Engineer: The target is the Coenzyme Q-binding protein COQ10 START domain-containing protein from Alphaproteobacteria.

Target sequence: MAEYHFNKVLPYSLEVLFNIIKDVDHYNEFLPGIEASETYDHEDAHFTGKLTIAYKALKQTYQSRVIFKKEAHSAYVRSTAIDGPFHHLKSYWDLNSIGGDQQSCEVNLTLNFDFKNILIKKLLTPYLDKGAHSMIDAFEQRAFELTQRNTICL

Starting minibinder: VKLSDEEEYSYRMAGLSEIYEREGENSPAAREAIAQLKAFTAGFPEEERDEMFRHAVQRMLNQ

Predicted complex (target, then binder):
């Protein structure tokens, strides 16, 4: 079993970051290794995500149950795989606004996964370690692009 | 790579996976299975060995 904890303060509002993290339909646009992404079965506080991950010509499609909640100064987005090659795959985002103007946000990401197959675990864990360490950076870059680059005029 | 070679490699990889689960990766059986897998692939070019590896890993991922 592999478990990763990331904590970073980002210069974006909780609203901006929550919306990007919740927008699983567009993960394939900016997350390295996500070849395809879609969502369905949307409800007020959850939906189902379907992701295809690809690495060195290997690929796997799996589904996750995604639950989320946003409050005035905190939010979460939590994903749990419901199929695929894992005993479990969990991605837990916790967001907290910082400062009175709410222009910064503390981001906590917990990733936890365990492959069903012991040989696969040995072979693939080093590559997923690398991917896990880059995940917050990819979301940070997306936030930058959506808040700065989308000012097209001028 | 011939289909029979890919299937043989996959069979050997599946066997290695079962040995890992039953006896552990450091067991004498695991070391012997690895040695036999290496001996099986020794006559293949690197590109063909890589193709057989990817095929076998993909099959195990799809299980």
């Amino acid at each position: 079993m592999a478990e990763y904890h990331f904590n970073k303060v980002l210069p974006y509002s909780l609203e901006v970051l929550f919306n990007i993290i919740k927008d699983v339909d567009h993960y394939n646009e900016f997350l390295p290794g996500i070849e395809a992404s879609e969502t369905y079965d949307h409800e007020d506080a959850h939906f189902t995500g379907k992701l295809t991950i690809a690495y060195k010509a290997l690929k796997q499609t799996y589904q996750s149950r995604v639950i989320f909640k946003k409050e005035a100064h905190s939010a979460y987005v939590r994903s749990t795989a419901i199929d695929g090659p894992f005993h479990h795959l969990k991605s837990y985002w916790d967001l907290n606004s910082i400062g009175g103007d709410q222009q910064s946000c503390e981001v906590n990401l917990t990733l936890n996964f365990d492959f069903k197959n012991i040989l696969i675990k040995k072979l693939l864990t080093p590559y997923l370690d690398k991917g896990a360490h880059s995940m917050i950076d990819a979301f940070e870059q997306r936030a930058f692009e959506l808040t700065q680059r989308n000012t097209i005029c001028l | 790579v011939k289909l029979s070679d890919e299937e043989e490699y996959s069979y050997r990889m599946a066997g290695l996976s079962e040995i890992y689960e039953r006896e552990g990766e450091n067991s004498p059986a695991a070391r012997e299975a690895i040695a036999q897998l290496k001996a099986f692939t020794a006559g293949f070019p690197e590109e063909e060995r890589d193709e057989m590896f990817r095929h076998a890993v993909q099959r195990m991922l799809n299980q």

Analyst: All structures and binding effects here are computational predictions, not measurements.

Engineer: Is the binder mutant R54Y, M60L an improvement or a regression over the start?

Analyst: A predicted improvement. In binder helix 3, Arg54 only grazes target Lys56, Ala57 and Leu58, whereas Tyr54 rests against them, plausibly helped by its broad ring. Leu60 keeps methionine's contact with target Ile120 but loses Leu119. Either swap could be responsible, and both enter the parent sequence, which changes only when a mutant beats it.

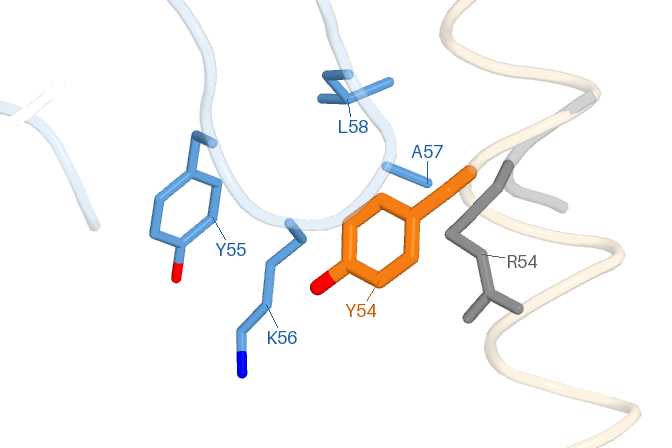
R54Y beside target Lys56, Ala57 and Leu58, with the old side chain gray, the new one orange and target residues blue. Here and below, any dashes link polar atoms that lie close in one sampled model; a bond that most other predictions lack is treated as absent in the text.

Engineer: Do Y20F and N62D weaken the interaction?

Analyst: Yes, it is predicted to weaken greatly. On binder helix 1, Phe20 lacks tyrosine's hydroxyl but still meets target Ile118, Leu119 and Lys122. On helix 3, Asp62 retains asparagine's hydrogen bond to target Gln60. These contacts don't explain the drop.

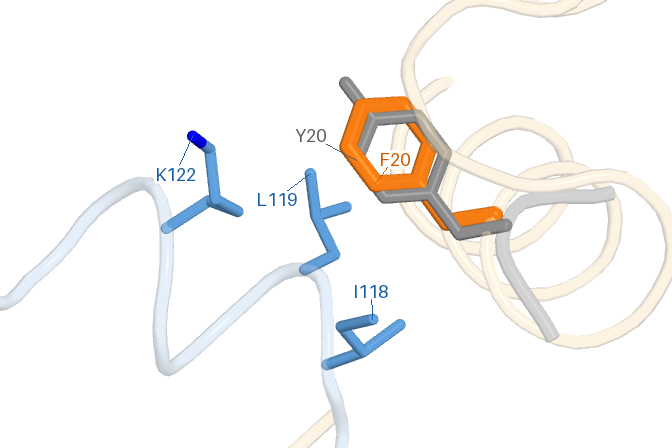
Y20F with target Ile118, Leu119 and Lys122.

Engineer: Is the Y20F, Q58E mutant worse at binding than the parent sequence?

Analyst: Yes, worse in the prediction. Binder Glu58 preserves glutamine's hydrogen bond to the target's Lys59 backbone, and Phe20 keeps its partners, though Glu21 loses target Ile118. Two setbacks sharing Y20F suggest the hydroxyl matters, without isolating it.

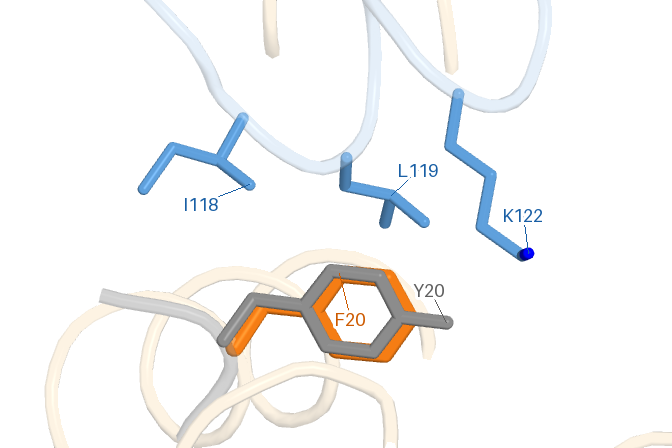
Y20F near the target's Ile118, Leu119 and Lys122.

Engineer: Would S17K with Y20F bind any differently?

Analyst: Yes, far more weakly, as modelled. Binder Ser17 hydrogen-bonds to target Asn117 and sits against Leu119, where a long lysine may not fit. The mutant has no reliable placement, so its contacts are unknown.

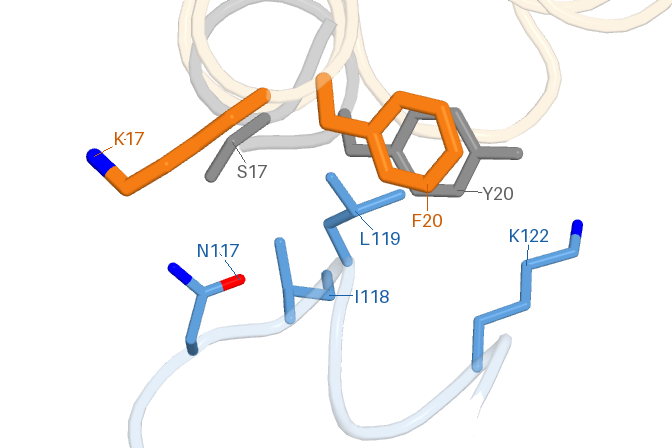
S17K and Y20F with target Asn117, Ile118, Leu119 and Lys122.

Engineer: Is F53I with L61Q an improvement or a regression?

Analyst: A large predicted regression. In the parent sequence, Phe53 covers target Leu123, and Leu61 nestles among target Gln60, Pro85, Phe115 and Ile120. The mutant's arrangement is uncertain, but polar glutamine probably suits that mostly greasy patch poorly, and isoleucine has less reach than phenylalanine.

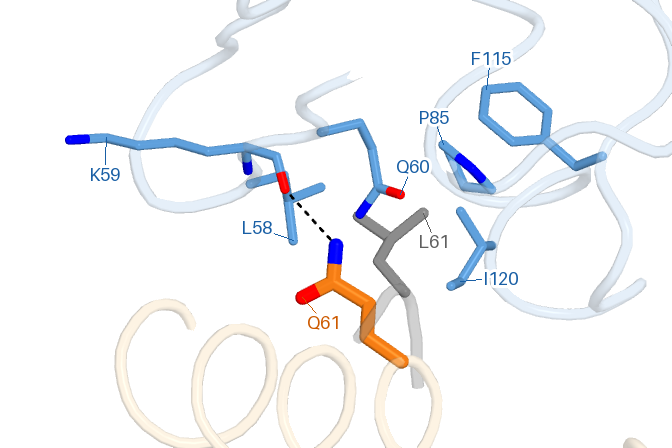
L61Q amid target Gln60, Pro85, Phe115 and Ile120.

Engineer: Do S17N and E21P weaken the interaction?

Analyst: Yes, severely in the prediction, leaving no trustworthy complex. Binder Ser17 normally bonds to target Asn117, and Glu21 leans on target Ile118. Asparagine needs more room than serine, while proline, lacking a backbone amide hydrogen, may distort helix 1.

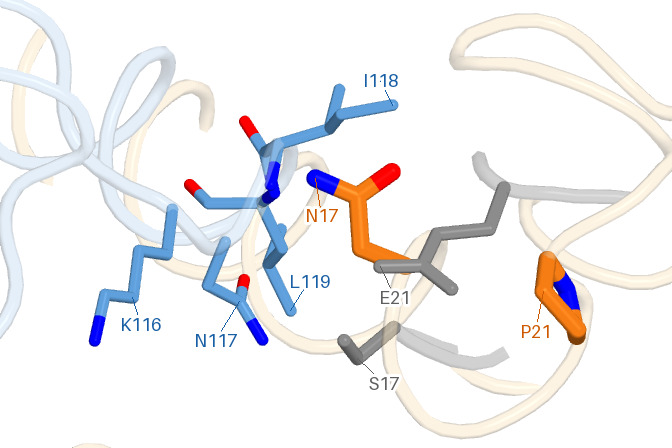
S17N and E21P laid onto the parent sequence's pose, beside target Asn117, Ile118 and Leu119.

Engineer: Is the M13I, S17T mutant worse at binding?

Analyst: Yes, computed to be far worse, with no dependable docking. Binder Met13 and Ser17 both touch target Leu119. Their replacements branch close to the backbone, which could crowd this face or destabilize helix 1.

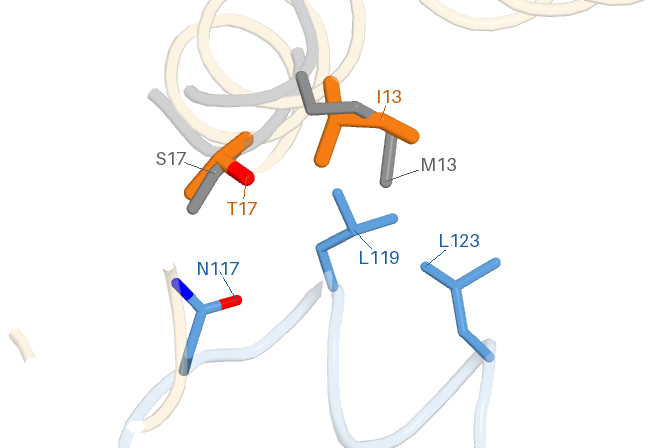
M13I and S17T with target Asn117, Leu119 and Leu123.

Engineer: Would E21A with V57M bind any differently?

Analyst: No, predicted binding is essentially unchanged, so neither swap is kept. Binder Ala21 gives up most of glutamate's contact with target Ile118. Met57 keeps valine's target partners, Leu58 and Ile120, and adds Leu123 and Leu124. A loss and a gain may cancel, or both may be unimportant.

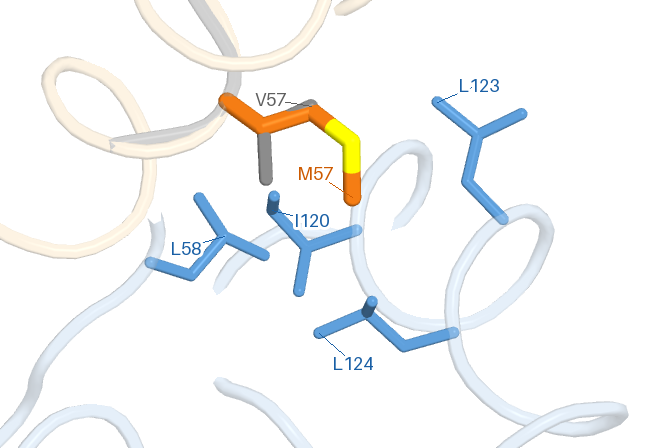
V57M among target Leu58, Ile120, Leu123 and Leu124.

Engineer: Is Q58R with N62H an improvement or a regression?

Analyst: A steep regression, as modelled. The hydrogen bond from binder position 58 moves along the target backbone from Lys59 to Ala57. His62 loses asparagine's bond to target Gln60, which binder Leu61 also stops touching. The larger side chains seem to fit this strand poorly.

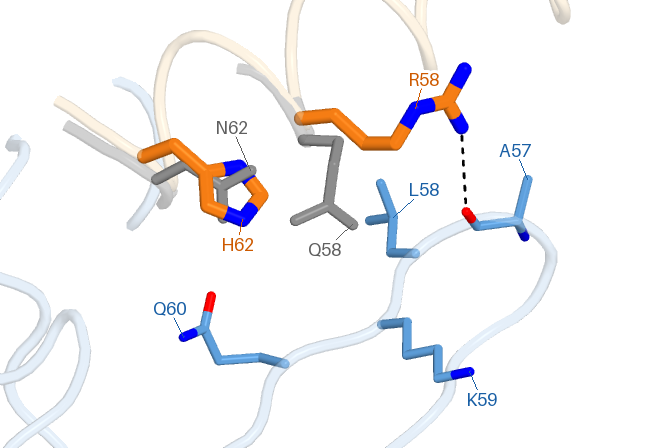
Q58R and N62H along target Ala57, Leu58, Lys59 and Gln60.

Engineer: Do Y54Q and Q58S weaken the interaction?

Analyst: Yes, it is expected to weaken. Binder Gln54 trades the ring's packing across target Lys56 to Leu58 for a hydrogen bond to the Ala57 backbone. Binder Ser58 loses the bond to target Lys59, probably because it is too short.

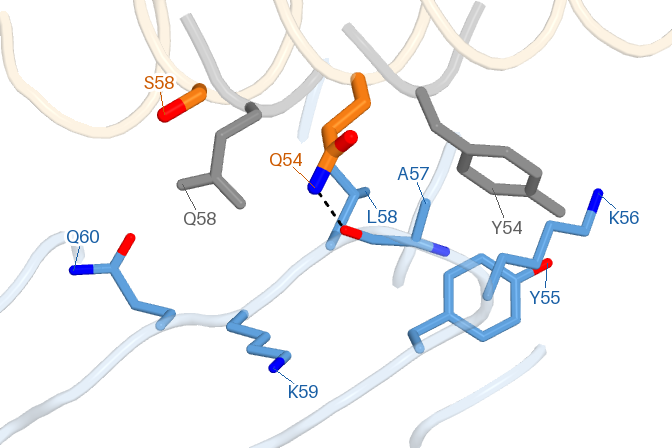
Y54Q and Q58S beside the target stretch from Tyr55 to Gln60.

Engineer: Is the L61Y, N62L mutant worse at binding?

Analyst: Yes, much worse by prediction, and its position on the target is unresolved. Tyrosine may be too bulky for binder Leu61's niche by target Pro85, Phe115 and Ile120. A leucine side chain cannot reproduce Asn62's hydrogen bond to target Gln60.

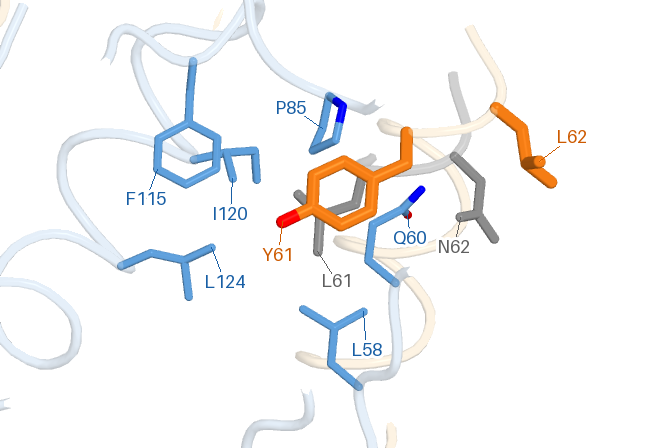
L61Y and N62L with target Gln60, Pro85, Phe115 and Ile120.

Engineer: Would E21Y with N62R bind any differently?

Analyst: Yes, it is predicted to bind far more weakly. Binder Tyr21 touches target Ile118 as glutamate does, but Arg62 loses target Gln60 and finds no lasting partner. That missing hydrogen bond may contribute, and a new salt bridge from binder Asp50 to target Lys56 doesn't rescue the mutant.

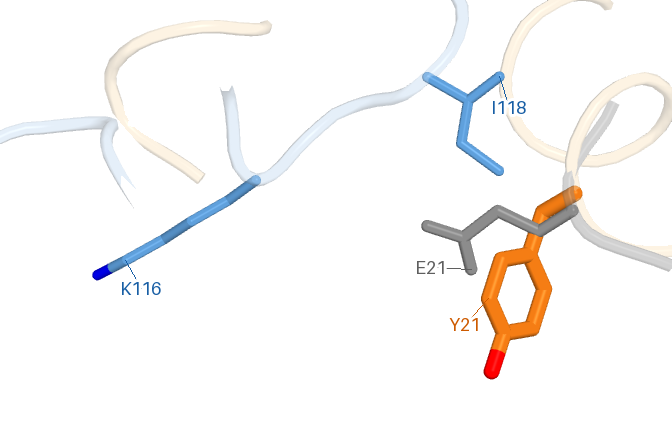
E21Y near target Lys116 and Ile118.

Engineer: Is S17T with L60M an improvement or a regression?

Analyst: A computed regression. Restoring binder Met60 recovers contact with target Leu119, but Thr17 merely brushes target Asn117 to Leu119, without serine's hydrogen bond. Threonine also has a hydroxyl, so its extra methyl may spoil the geometry.

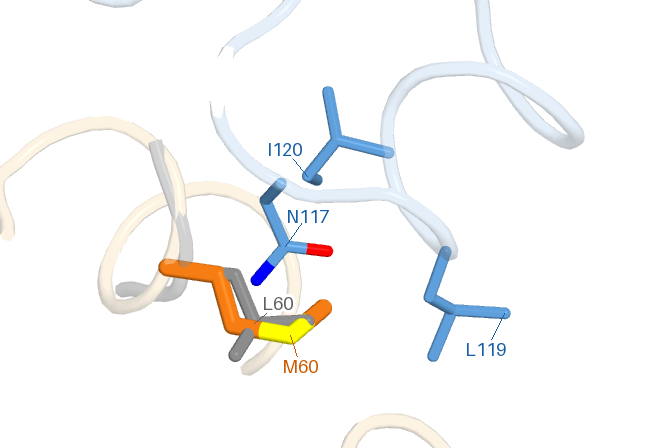
L60M with target Asn117, Leu119 and Ile120.

Engineer: Do L16F and Y54F weaken the interaction?

Analyst: Yes, modelled binding weakens. Binder Phe16 keeps leucine's contact with target Leu119, and Phe54 adds target Tyr55 and Tyr127 to tyrosine's partners. However, binder Met13 and Ser17 lose their packing against target Leu119, and binder Val57 loses target Ile120. The swaps may shift the helices off these central residues.

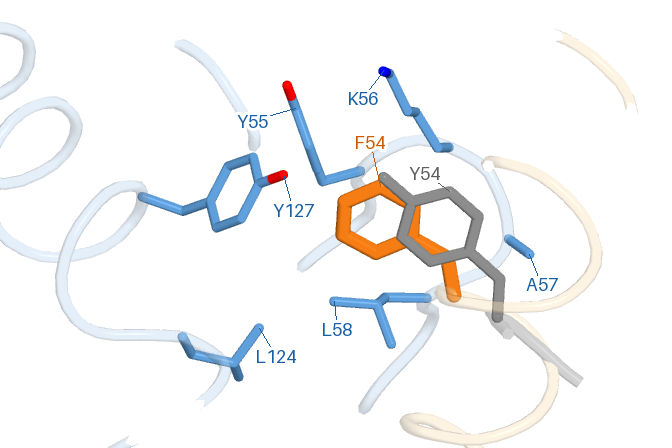
Y54F with target Tyr55, Lys56, Ala57, Leu58 and Tyr127.

Engineer: Is the S17F, N62L mutant worse at binding?

Analyst: Yes, far worse in the prediction, which settles on no credible complex. Neither new side chain can form the hydrogen bonds that binder Ser17 and Asn62 make to target Asn117 and Gln60. Phenylalanine may also overfill serine's space.

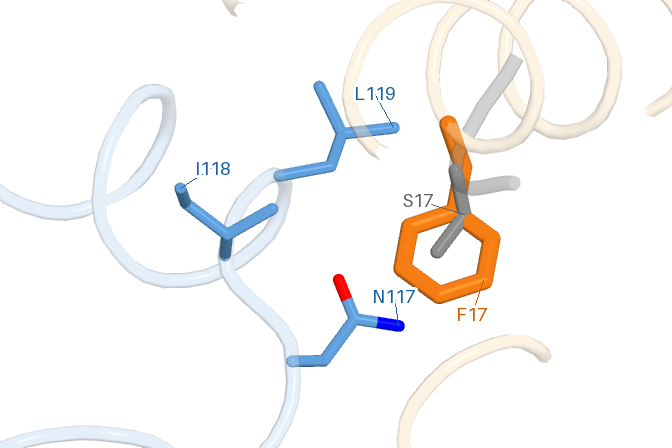
S17F beside target Asn117, Ile118 and Leu119.

Engineer: Would V57F with N62Q bind any differently?

Analyst: Yes, more weakly, as computed. Binder Phe57 reaches past valine's partners to target Leu123 and Leu124. Gln62, a carbon longer than asparagine, loses the bond to target Gln60, and binder Leu61 slips off target Gln60 and Phe115. The added packing apparently cannot offset the disturbed helix end.

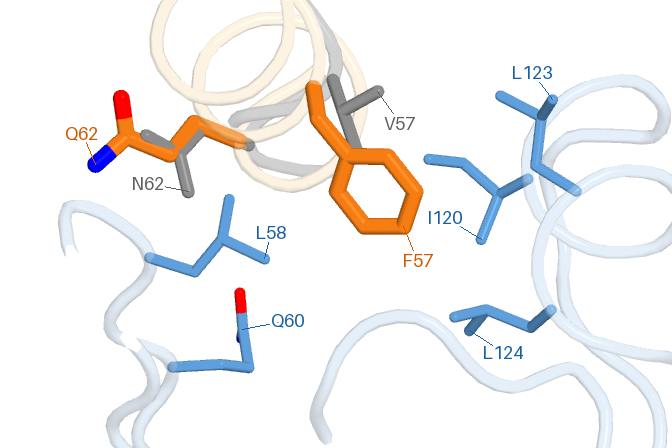
V57F and N62Q with target Leu58, Gln60, Ile120, Leu123 and Leu124.

Engineer: Is P28A with N62D an improvement or a regression?

Analyst: A predicted improvement, and both swaps join the parent sequence. Binder position 28, in helix 2, has no stable target contact before or after. Asp62 keeps the bond to target Gln60, while binder Leu61 loses target Phe115, so contacts don't account for the gain. Alanine might steady its helix, but neither swap is isolated. The result does cast more suspicion on Y20F in its earlier pairing with N62D.

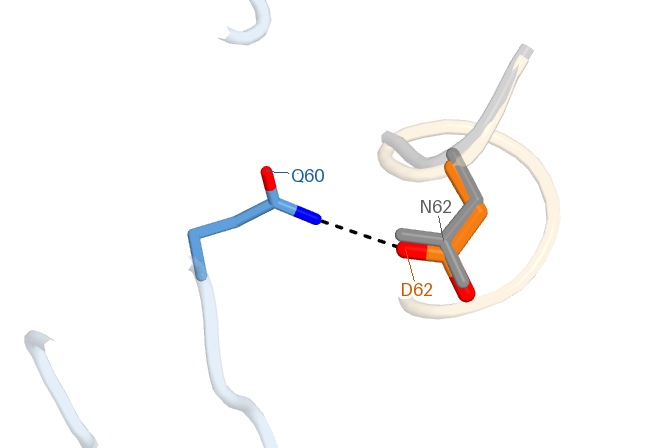
N62D beside target Gln60.

Engineer: Which design is best overall?

Analyst: The one carrying P28A, R54Y, M60L and N62D. It is predicted to bind far better than the start, with a confidently modelled interface.

Final sequence: VKLSDEEEYSYRMAGLSEIYEREGENSAAAREAIAQLKAFTAGFPEEERDEMFYHAVQRLLDQ

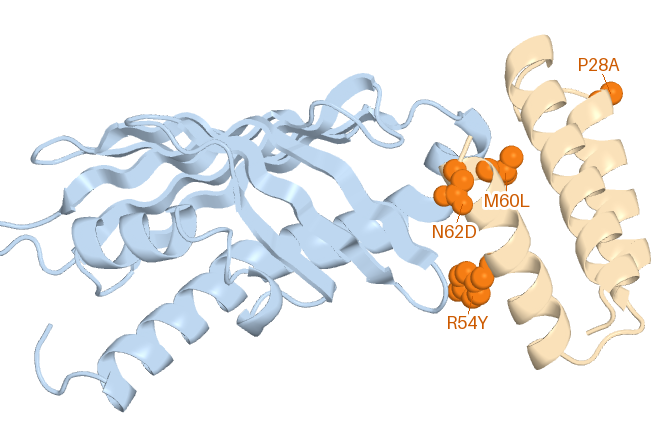
The whole final complex, with the target pale blue, the binder pale orange and side chains that differ from the start as orange spheres.

Engineer: What does this target want from a binder?

Analyst: The predictions favor close hydrophobic packing bordered by well-fitted hydrogen bonds, though paired swaps leave individual preferences as inferences. On binder helix 1, Met13, Leu16, Ser17 and Tyr20 gather around target Leu119. Position 17 appears to need small, polar serine to bond with target Asn117, and position 20 favors tyrosine over phenylalanine. Nearby, binder Glu25 forms a salt bridge with target Lys122.

On helix 3, they favor tyrosine at 54 against target Lys56 to Leu58, with nonpolar Phe53, Val57, Leu60 and Leu61 covering target Leu58, Ile120, Leu123 and Leu124. Binder Gln58 has the reach for the target's Lys59 backbone, and a short aspartate or asparagine at 62 suits target Gln60.

They disfavor anything larger at 17, proline at 21, polar or bulky replacements at 61, and long or nonpolar side chains at 62. Enlarging 57 adds contacts without an evident gain in predicted binding.